Designing a minibinder against a HAD family phosphatase

The target is a HAD family phosphatase from Propionibacteriales, or possibly one domain of it.

Target sequence: MPLKAVLWDMDGTLVDTEPYWFECEFEMAARYDAPWTEEHALNLVGLDLLDAAAYAKKHMGIEDLEPWQIRDEILEMVVTKLQGELPWRPGAMELLKEIKAAQIPTALVTMSYSSFVDPIIAAMPSGSFEVVVAGDQVSRGKPHPDPYLQAMSLLDVRPEDAVAIEDSPTGCASAAAAGCQVLAVPHRVSVDPKPSLHLVSSLTTVSLKELQGLVSRRRESSDNS

Starting binder, 93 residues: MSKSEEYLELLKSDEIFKKILKEFSLEPPDPDDDEEWDVFVEDLIIGYDFFLKDKAKETGEDISDYDDFLSDLLKALKEFSKEERRELLEAVR

Here is the predicted structure of the unmutated complex.
Amino acid sequence: MPLKAVLWDMDGTLVDTEPYWFECEFEMAARYDAPWTEEHALNLVGLDLLDAAAYAKKHMGIEDLEPWQIRDEILEMVVTKLQGELPWRPGAMELLKEIKAAQIPTALVTMSYSSFVDPIIAAMPSGSFEVVVAGDQVSRGKPHPDPYLQAMSLLDVRPEDAVAIEDSPTGCASAAAAGCQVLAVPHRVSVDPKPSLHLVSSLTTVSLKELQGLVSRRRESSDNS
Amino acid sequence: MSKSEEYLELLKSDEIFKKILKEFSLEPPDPDDDEEWDVFVEDLIIGYDFFLKDKAKETGEDISDYDDFLSDLLKALKEFSKEERRELLEAVR
Repeated sequence: MPLKAVLWDMDGTLVDTEPYWFECEFEMAARYDAPWTEEHALNLVGLDLLDAAAYAKKHMGIEDLEPWQIRDEILEMVVTKLQGELPWRPGAMELLKEIKAAQIPTALVTMSYSSFVDPIIAAMPSGSFEVVVAGDQVSRGKPHPDPYLQAMSLLDVRPEDAVAIEDSPTGCASAAAAGCQVLAVPHRVSVDPKPSLHLVSSLTTVSLKELQGLVSRRRESSDNS
Repeated sequence: MSKSEEYLELLKSDEIFKKILKEFSLEPPDPDDDEEWDVFVEDLIIGYDFFLKDKAKETGEDISDYDDFLSDLLKALKEFSKEERRELLEAVR
């Protein structure tokens, strides 16, 4: 059976925006002469942006802005860096181009909000994704399957004919719960080897033929059990 | 011991439960908020399904027994009293 869709996680999978966030945090701290450290920046990892902004307000001593203003300012700073150069993960752009050249539909499935996702999409070749599911467009986020189910519904594809590309345990669980084949390419958070995941160290070693093989092999094994 | 008390004691020492909390970085719900609890429970069941299927393949255990366990676990968790919720969340703090 042919591969009918590829569903891309964004952060840590398609692009790596974390260095831009780190740079912008330090740039903002310098503006306030604040003693901002790598430990402070690491404490923001995984926080909602508003909570991260509240942390930054406290530890940078920002008295004249509310957390939502700090969030919006940092976001604008990061978007400005994205306009300069999109931070593709190694092999991600090449694989996406290969998929599109084969006329296989793609979706972007991310917990990031549209305000961050839209500038990233705008920096890509037109038509890179037929469907975008952002965090502000779902009622339940990863690890719940809804983001991937919504993407597949909009593409009109069955889960068994789709491959999801993910970098994290939460994202892998979401895609697996949706019934997708899962290619895991860990980045900042480790993903344990599992029989249910096709684990690779880099997208530079992944071809479209390999993705197509994931659908064919798993389907044969599942149907014959 | 009631069904919910049995599952409460099981979860307090279960390695898969701890693995789910750590790997999914789940935020502990407010034990007095039924909606937050229900979301937490759904995420736990997704995590159990994810990790138990791998365990079943490694050990050769029957996957259908895990589906029954997941159904029973979901039912028990939805019936947890607010005191049982607090006790579980304190045990893994």

The site combines a helical patch (target P169, T170, C172, A173 and A176) with two loop regions, one bearing R140, P143 and H144, the other running from D192 to L197. It is largely nonpolar, with charges along its rim, and the binder meets it with its second and third helices.

All structures and binding verdicts here come from scored predictions, not measurements. Each step makes swaps in the parent sequence, meaning the best design so far, and is compared with it.

Step 1. E23W/F51V is predicted to weaken binding. In the parent, binder E23 rests on target P169, close to the similarly charged D192, and binder F51 lies against target K194. The variant has no reliable bound pose. Tryptophan may be too bulky, or valine too short to reach the lysine, but the pairing leaves this unresolved.

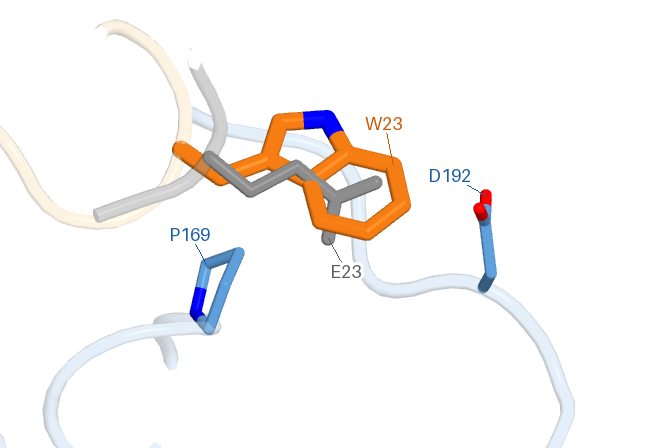
E23W beside target P169 and D192, with the old side chain gray, the new one orange and target residues blue. The close-ups each come from a single predicted structure, whose polar contacts are dashed; the text counts only contacts that most of the models share.

Step 2. E23D/E58F is far superior by the score and becomes the parent sequence. Binder D23 still touches target P169 and still sits near D192. Binder E58 only grazes target P195, and F58 makes no lasting contact. Binder V39 and E42 each give up a contact with target R140. Shortening one acid or removing another might ease repulsion, but the contacts do not explain so large a gain.

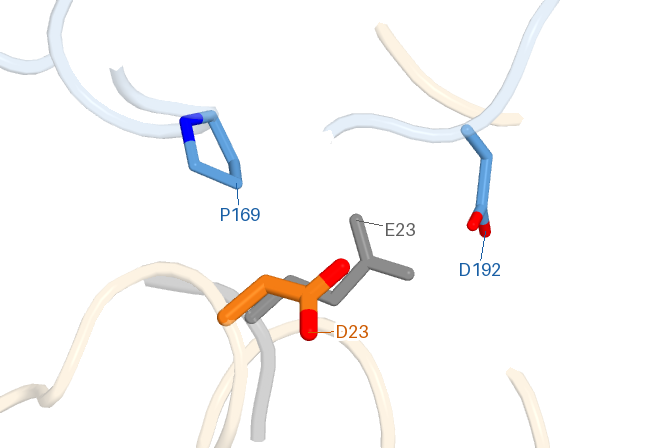
E23D with target P169 and D192.

Step 3. F24E/D43H is predicted to weaken binding greatly, and no convincing pose remains. The parent's F24 covers target P143, P169, T170 and A173, while its D43 forms a salt bridge with target R140 and touches P143. Glutamate brings charge to a mostly nonpolar patch, and histidine lacks the negative charge that pairs with arginine. Either could account for the loss.

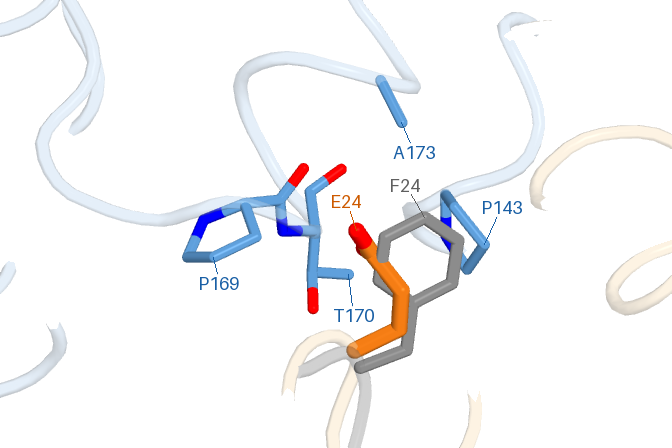
F24E laid onto the earlier pose, with target P143, P169, T170 and A173.

Step 4. With E42Q/F50R, the design is far inferior by the score. In this parent, binder E42 pairs with target R140 and hydrogen-bonds to H144. Binder F50 nestles among target C172, A173, A176, K194 and L197, and also makes a backbone hydrogen bond with K194. The variant cannot be placed with confidence. Glutamine cannot form the salt bridge, and arginine probably suits a greasy hollow beside a lysine poorly.

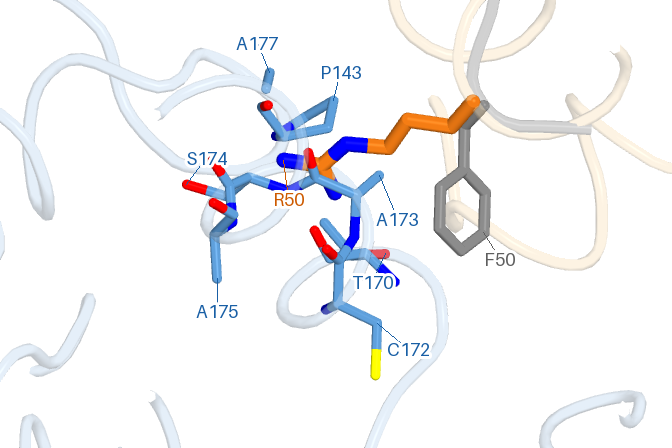
F50R laid onto the earlier pose, with target P143, T170, C172, A173, S174, A175 and A177.

Step 5. E42M/D43E is predicted to weaken binding sharply. Both of the parent's acids form salt bridges with target R140, whereas binder M42 only brushes target H144 and E43 only brushes P143 and H144. Binder V39 also comes away from R140. Position 43 keeps its charge yet loses its bridge, which suggests that geometry matters too, although the neighboring swap may be what displaces it.

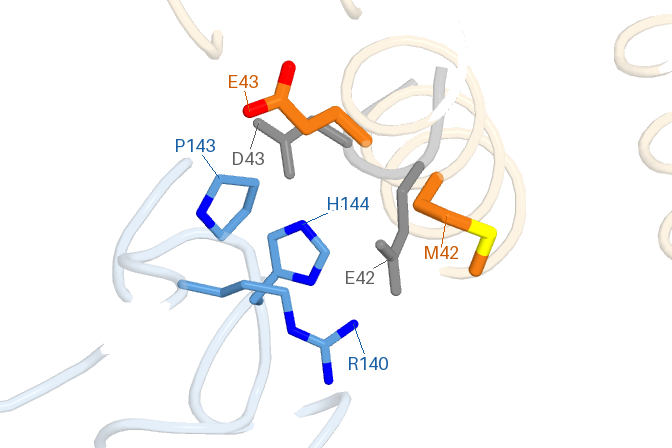
E42M and D43E with target R140, P143 and H144.

Step 6. K19A/F50M comes out far inferior by the score, with no trustworthy pose. Alanine cannot make the salt bridge that binder K19 forms with target D192. Methionine keeps position 50 hydrophobic, but a flexible chain may fill the hollow around target A173 and L197 less well than a flat ring. The two effects cannot be separated.

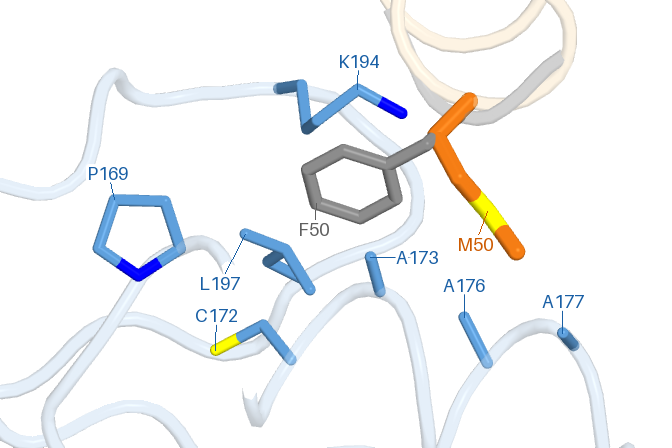
F50M laid onto the earlier pose, with target P169, C172, A173, A176, A177, K194 and L197.

Step 7. K53E/S81T is predicted to strengthen binding, and both swaps join the parent sequence. Neither position touches the target steadily, before or after. Elsewhere, binder F51 settles against target K194, F50 loses its backbone hydrogen bond to that lysine, and D54 loses some of its contact with target S196. Reversing the charge at 53 might suit the lysine's side of the site, but no direct contact accounts for the gain.

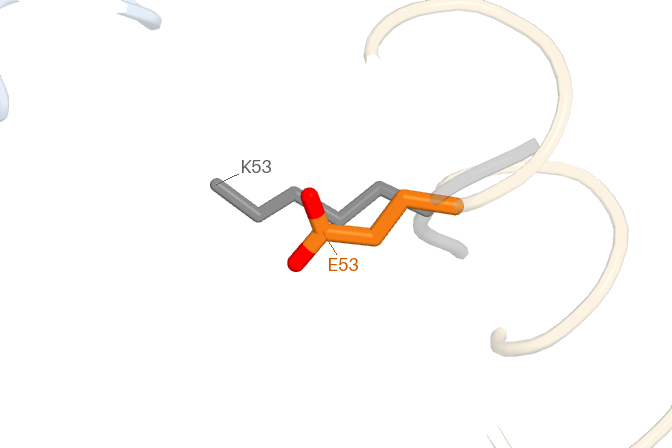
K53E, with no target residue near enough to draw.

Step 8. D54S/K57Y leaves predicted binding about the same, so the parent stays. Binder D54 lies on target K194 and P195 and hydrogen-bonds to S196; S54 instead bonds to K194 and the backbone of P193. Where binder K57 skims P195, Y57 spreads over P193, K194 and P195. Binder E53 gains contact with K194 and F50 shifts from target A176 toward P169, but K19 loses its salt bridge to target D192. The gains and losses appear to cancel.

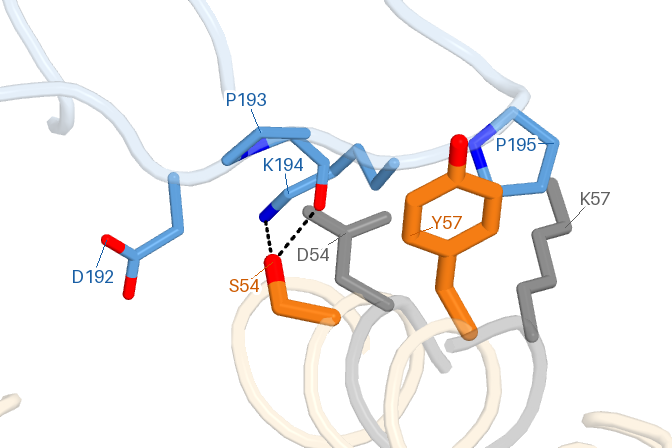
D54S and K57Y with target D192, P193, K194 and P195, the old binder laid onto the new pose.

Step 9. E27N/F51T is predicted to weaken binding substantially. Binder E27 sits near the target's D51, a like charge, and N27 has no steady contact. The binder's F51 rests on target K194, which T51 scarcely reaches. Removing a repulsion would ordinarily help, so losing the ring against the lysine's hydrocarbon stem is the likelier cause, though neither swap is tested alone.

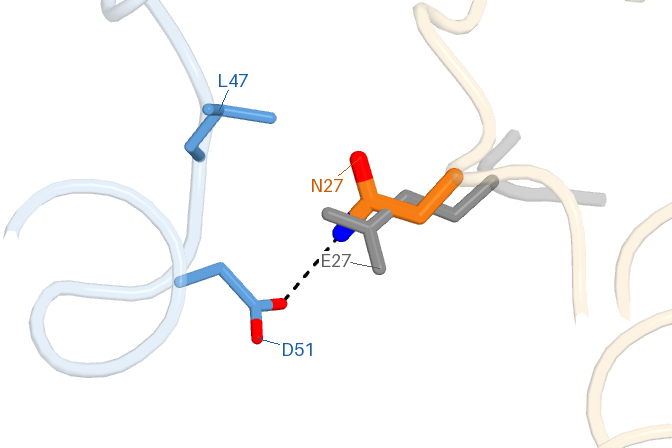
E27N with target L47 and D51.

Step 10. By the score, P28I/E42F is far inferior. Binder position 28, in a loop, makes no steady target contact as either proline or isoleucine. Binder E42 lies against target R140 and forms a salt bridge with it, whereas F42 leans on H144. Binder D54 also slips off target P195. The ring's new contact seems a poor exchange for the charge pair, although losing proline could also alter the loop.

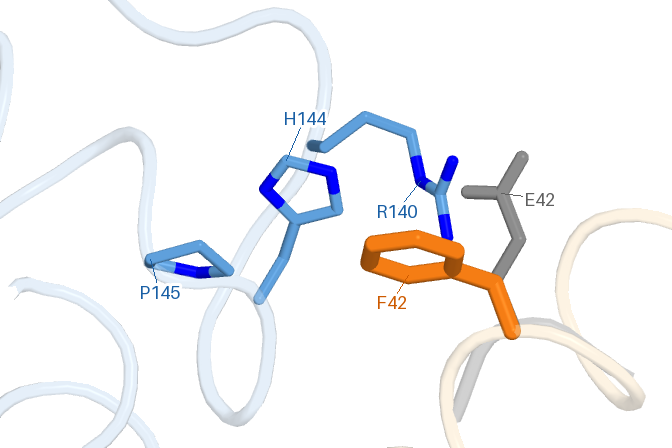
E42F with target R140, H144 and P145.

Step 11. For E42F/D54S, the prediction is much weaker binding. Binder F42 again trades target R140 for H144. This time S54 holds no steady contact, giving up the aspartate's hold on target K194, P195 and S196, and binder F50 loses target A176. The serine's hydrogen bonds in step 8 may therefore depend on the accompanying tyrosine or on that variant's pose.

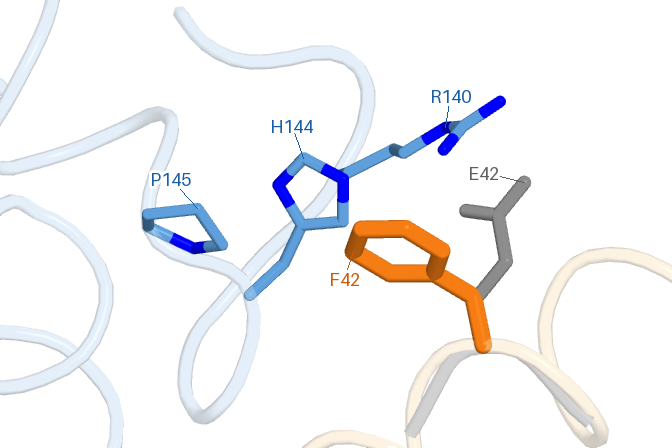
E42F beside target R140, H144 and P145.

Step 12. E42F/K57Y is inferior by the score. Binder F42 touches target H144 in place of the salt bridge to R140, and binder I46 loses its own contact with H144. Binder K57 barely meets target P195, and Y57 finds no steady partner. The tyrosine's broad contact in step 8 thus does not carry over to this setting.

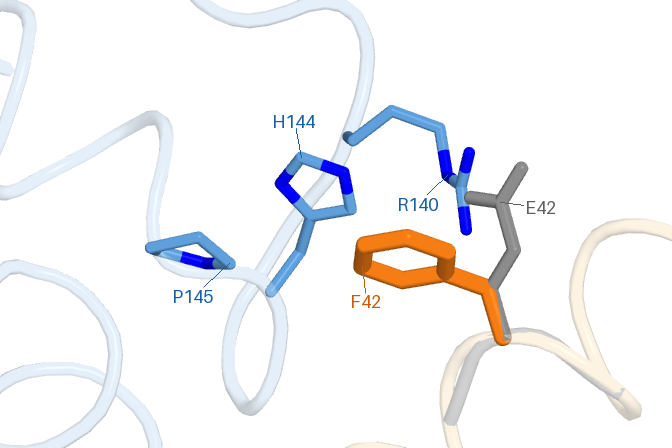
E42F near target R140, H144 and P145.

Step 13. V39N/E42F is predicted to weaken binding. Binder N39 keeps the valine's packing and backbone hydrogen bond with target R140 and adds a second hydrogen bond. Binder F42 once more leaves the arginine for H144. The extra bond may soften the loss, which is smaller than in steps 10 and 11, but step 12 loses comparably without it.

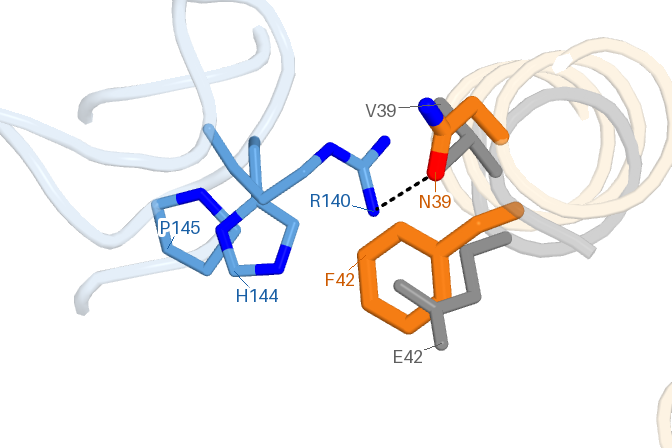
V39N and E42F with target R140, H144 and P145.

Step 14. The pair E42F/F69I ranks far inferior by the score. Binder F42 again sits on target H144 without the bridge to R140. Position 69, in the binder's fourth helix, has no steady target contact either way, so any effect there is presumably through the fold. E42F fares worse with every partner tried, which points to the missing glutamate as a shared cause.

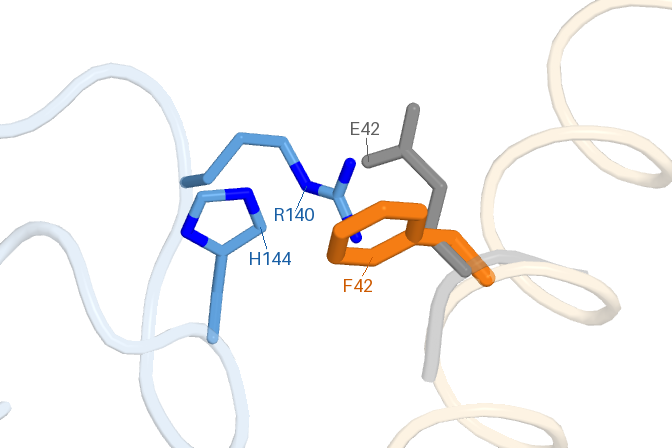
E42F with target R140 and H144.

Step 15. F24W/F50L is predicted to weaken binding severely, leaving no dependable pose. In the parent, these two binder rings meet target A173, with F24 extending to P143 and F50 to L197. Both replacements are hydrophobic, but tryptophan is larger and leucine smaller and branched. Shape therefore seems to matter at one or both positions.

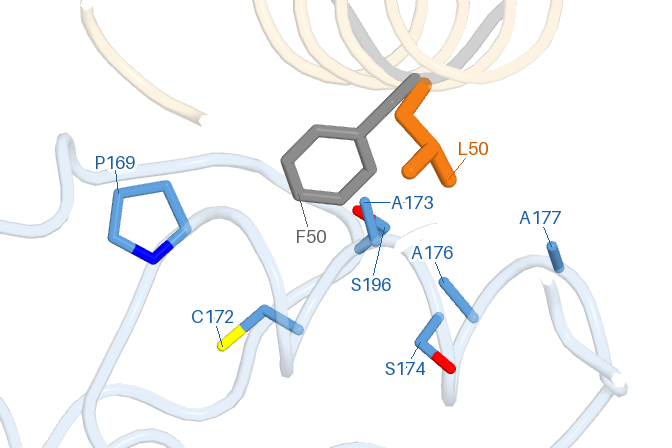
F50L laid onto the earlier pose, with target P169, C172, A173, S174, A176, A177 and S196.

Step 16. F24G/K57M is far inferior by the score, and its placement on the target is uncertain. Glycine removes the binder side chain covering target P143, P169, T170 and A173, and can also destabilize a helix. Since binder K57 hardly touches target P195, the swap at 24 is the more plausible cause.

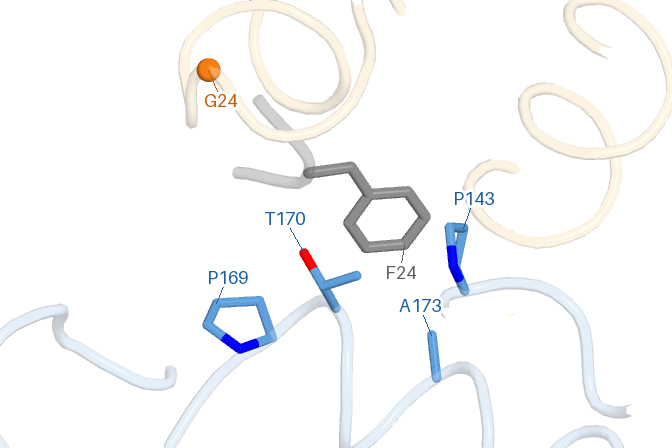
F24G laid onto the earlier pose, with target P143, P169, T170 and A173.

Step 17. K19G/F24L is predicted to weaken binding markedly. Binder G19 loses the lysine's salt bridge to target D192. Binder L24 keeps target P143 and P169 and makes a backbone hydrogen bond with T170, but no longer packs against T170 or A173. Binder L26 gains contact with P143. Thinner coverage, the lost bridge and a glycine within a helix could all contribute.

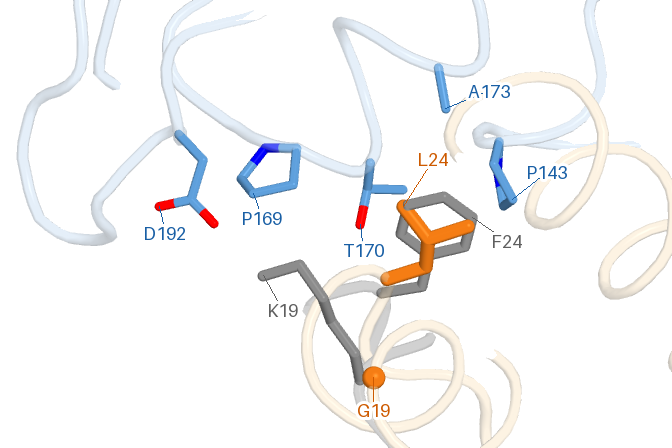
K19G and F24L with target P143, P169, T170, A173 and D192.

The best design overall is the one from step 7, carrying E23D/K53E/E58F/S81T. It is far superior to the start by the score, and its interface is predicted with confidence.

Final sequence: MSKSEEYLELLKSDEIFKKILKDFSLEPPDPDDDEEWDVFVEDLIIGYDFFLEDKAKFTGEDISDYDDFLSDLLKALKEFTKEERRELLEAVR

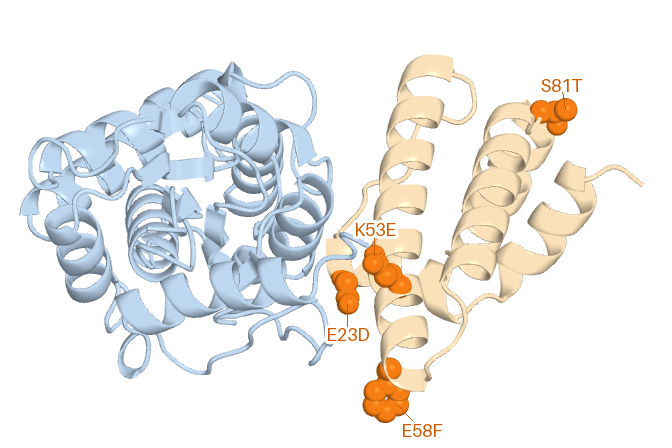
The final complex, with the target pale blue, the binder pale orange and side chains that differ from the start as orange spheres.

The predictions favor a hydrophobic center built on binder F24, over target P143, P169, T170 and A173, and F50, in the hollow formed by C172, A173, A176, K194 and L197. Every variant replacing either ring scores far worse, although always with a second swap present. Beside them, binder I46 covers target P143 and H144, and F51 lies on K194.

At the rim, the predictions favor complementary charges: binder E42 and D43 against target R140, supported by V39, and binder K19 against target D192. Binder D54 holds target K194 through S196, though serine with tyrosine at 57 does about as well. The favored design also has aspartate at 23, along with E53, F58 and T81, which make no steady target contact and whose individual contributions are unknown.

The changes to avoid, as modelled, are charged or differently shaped side chains at 24 and 50, small ones at 19 and 51, and loss of the acid at 42, even when its replacement finds a new contact.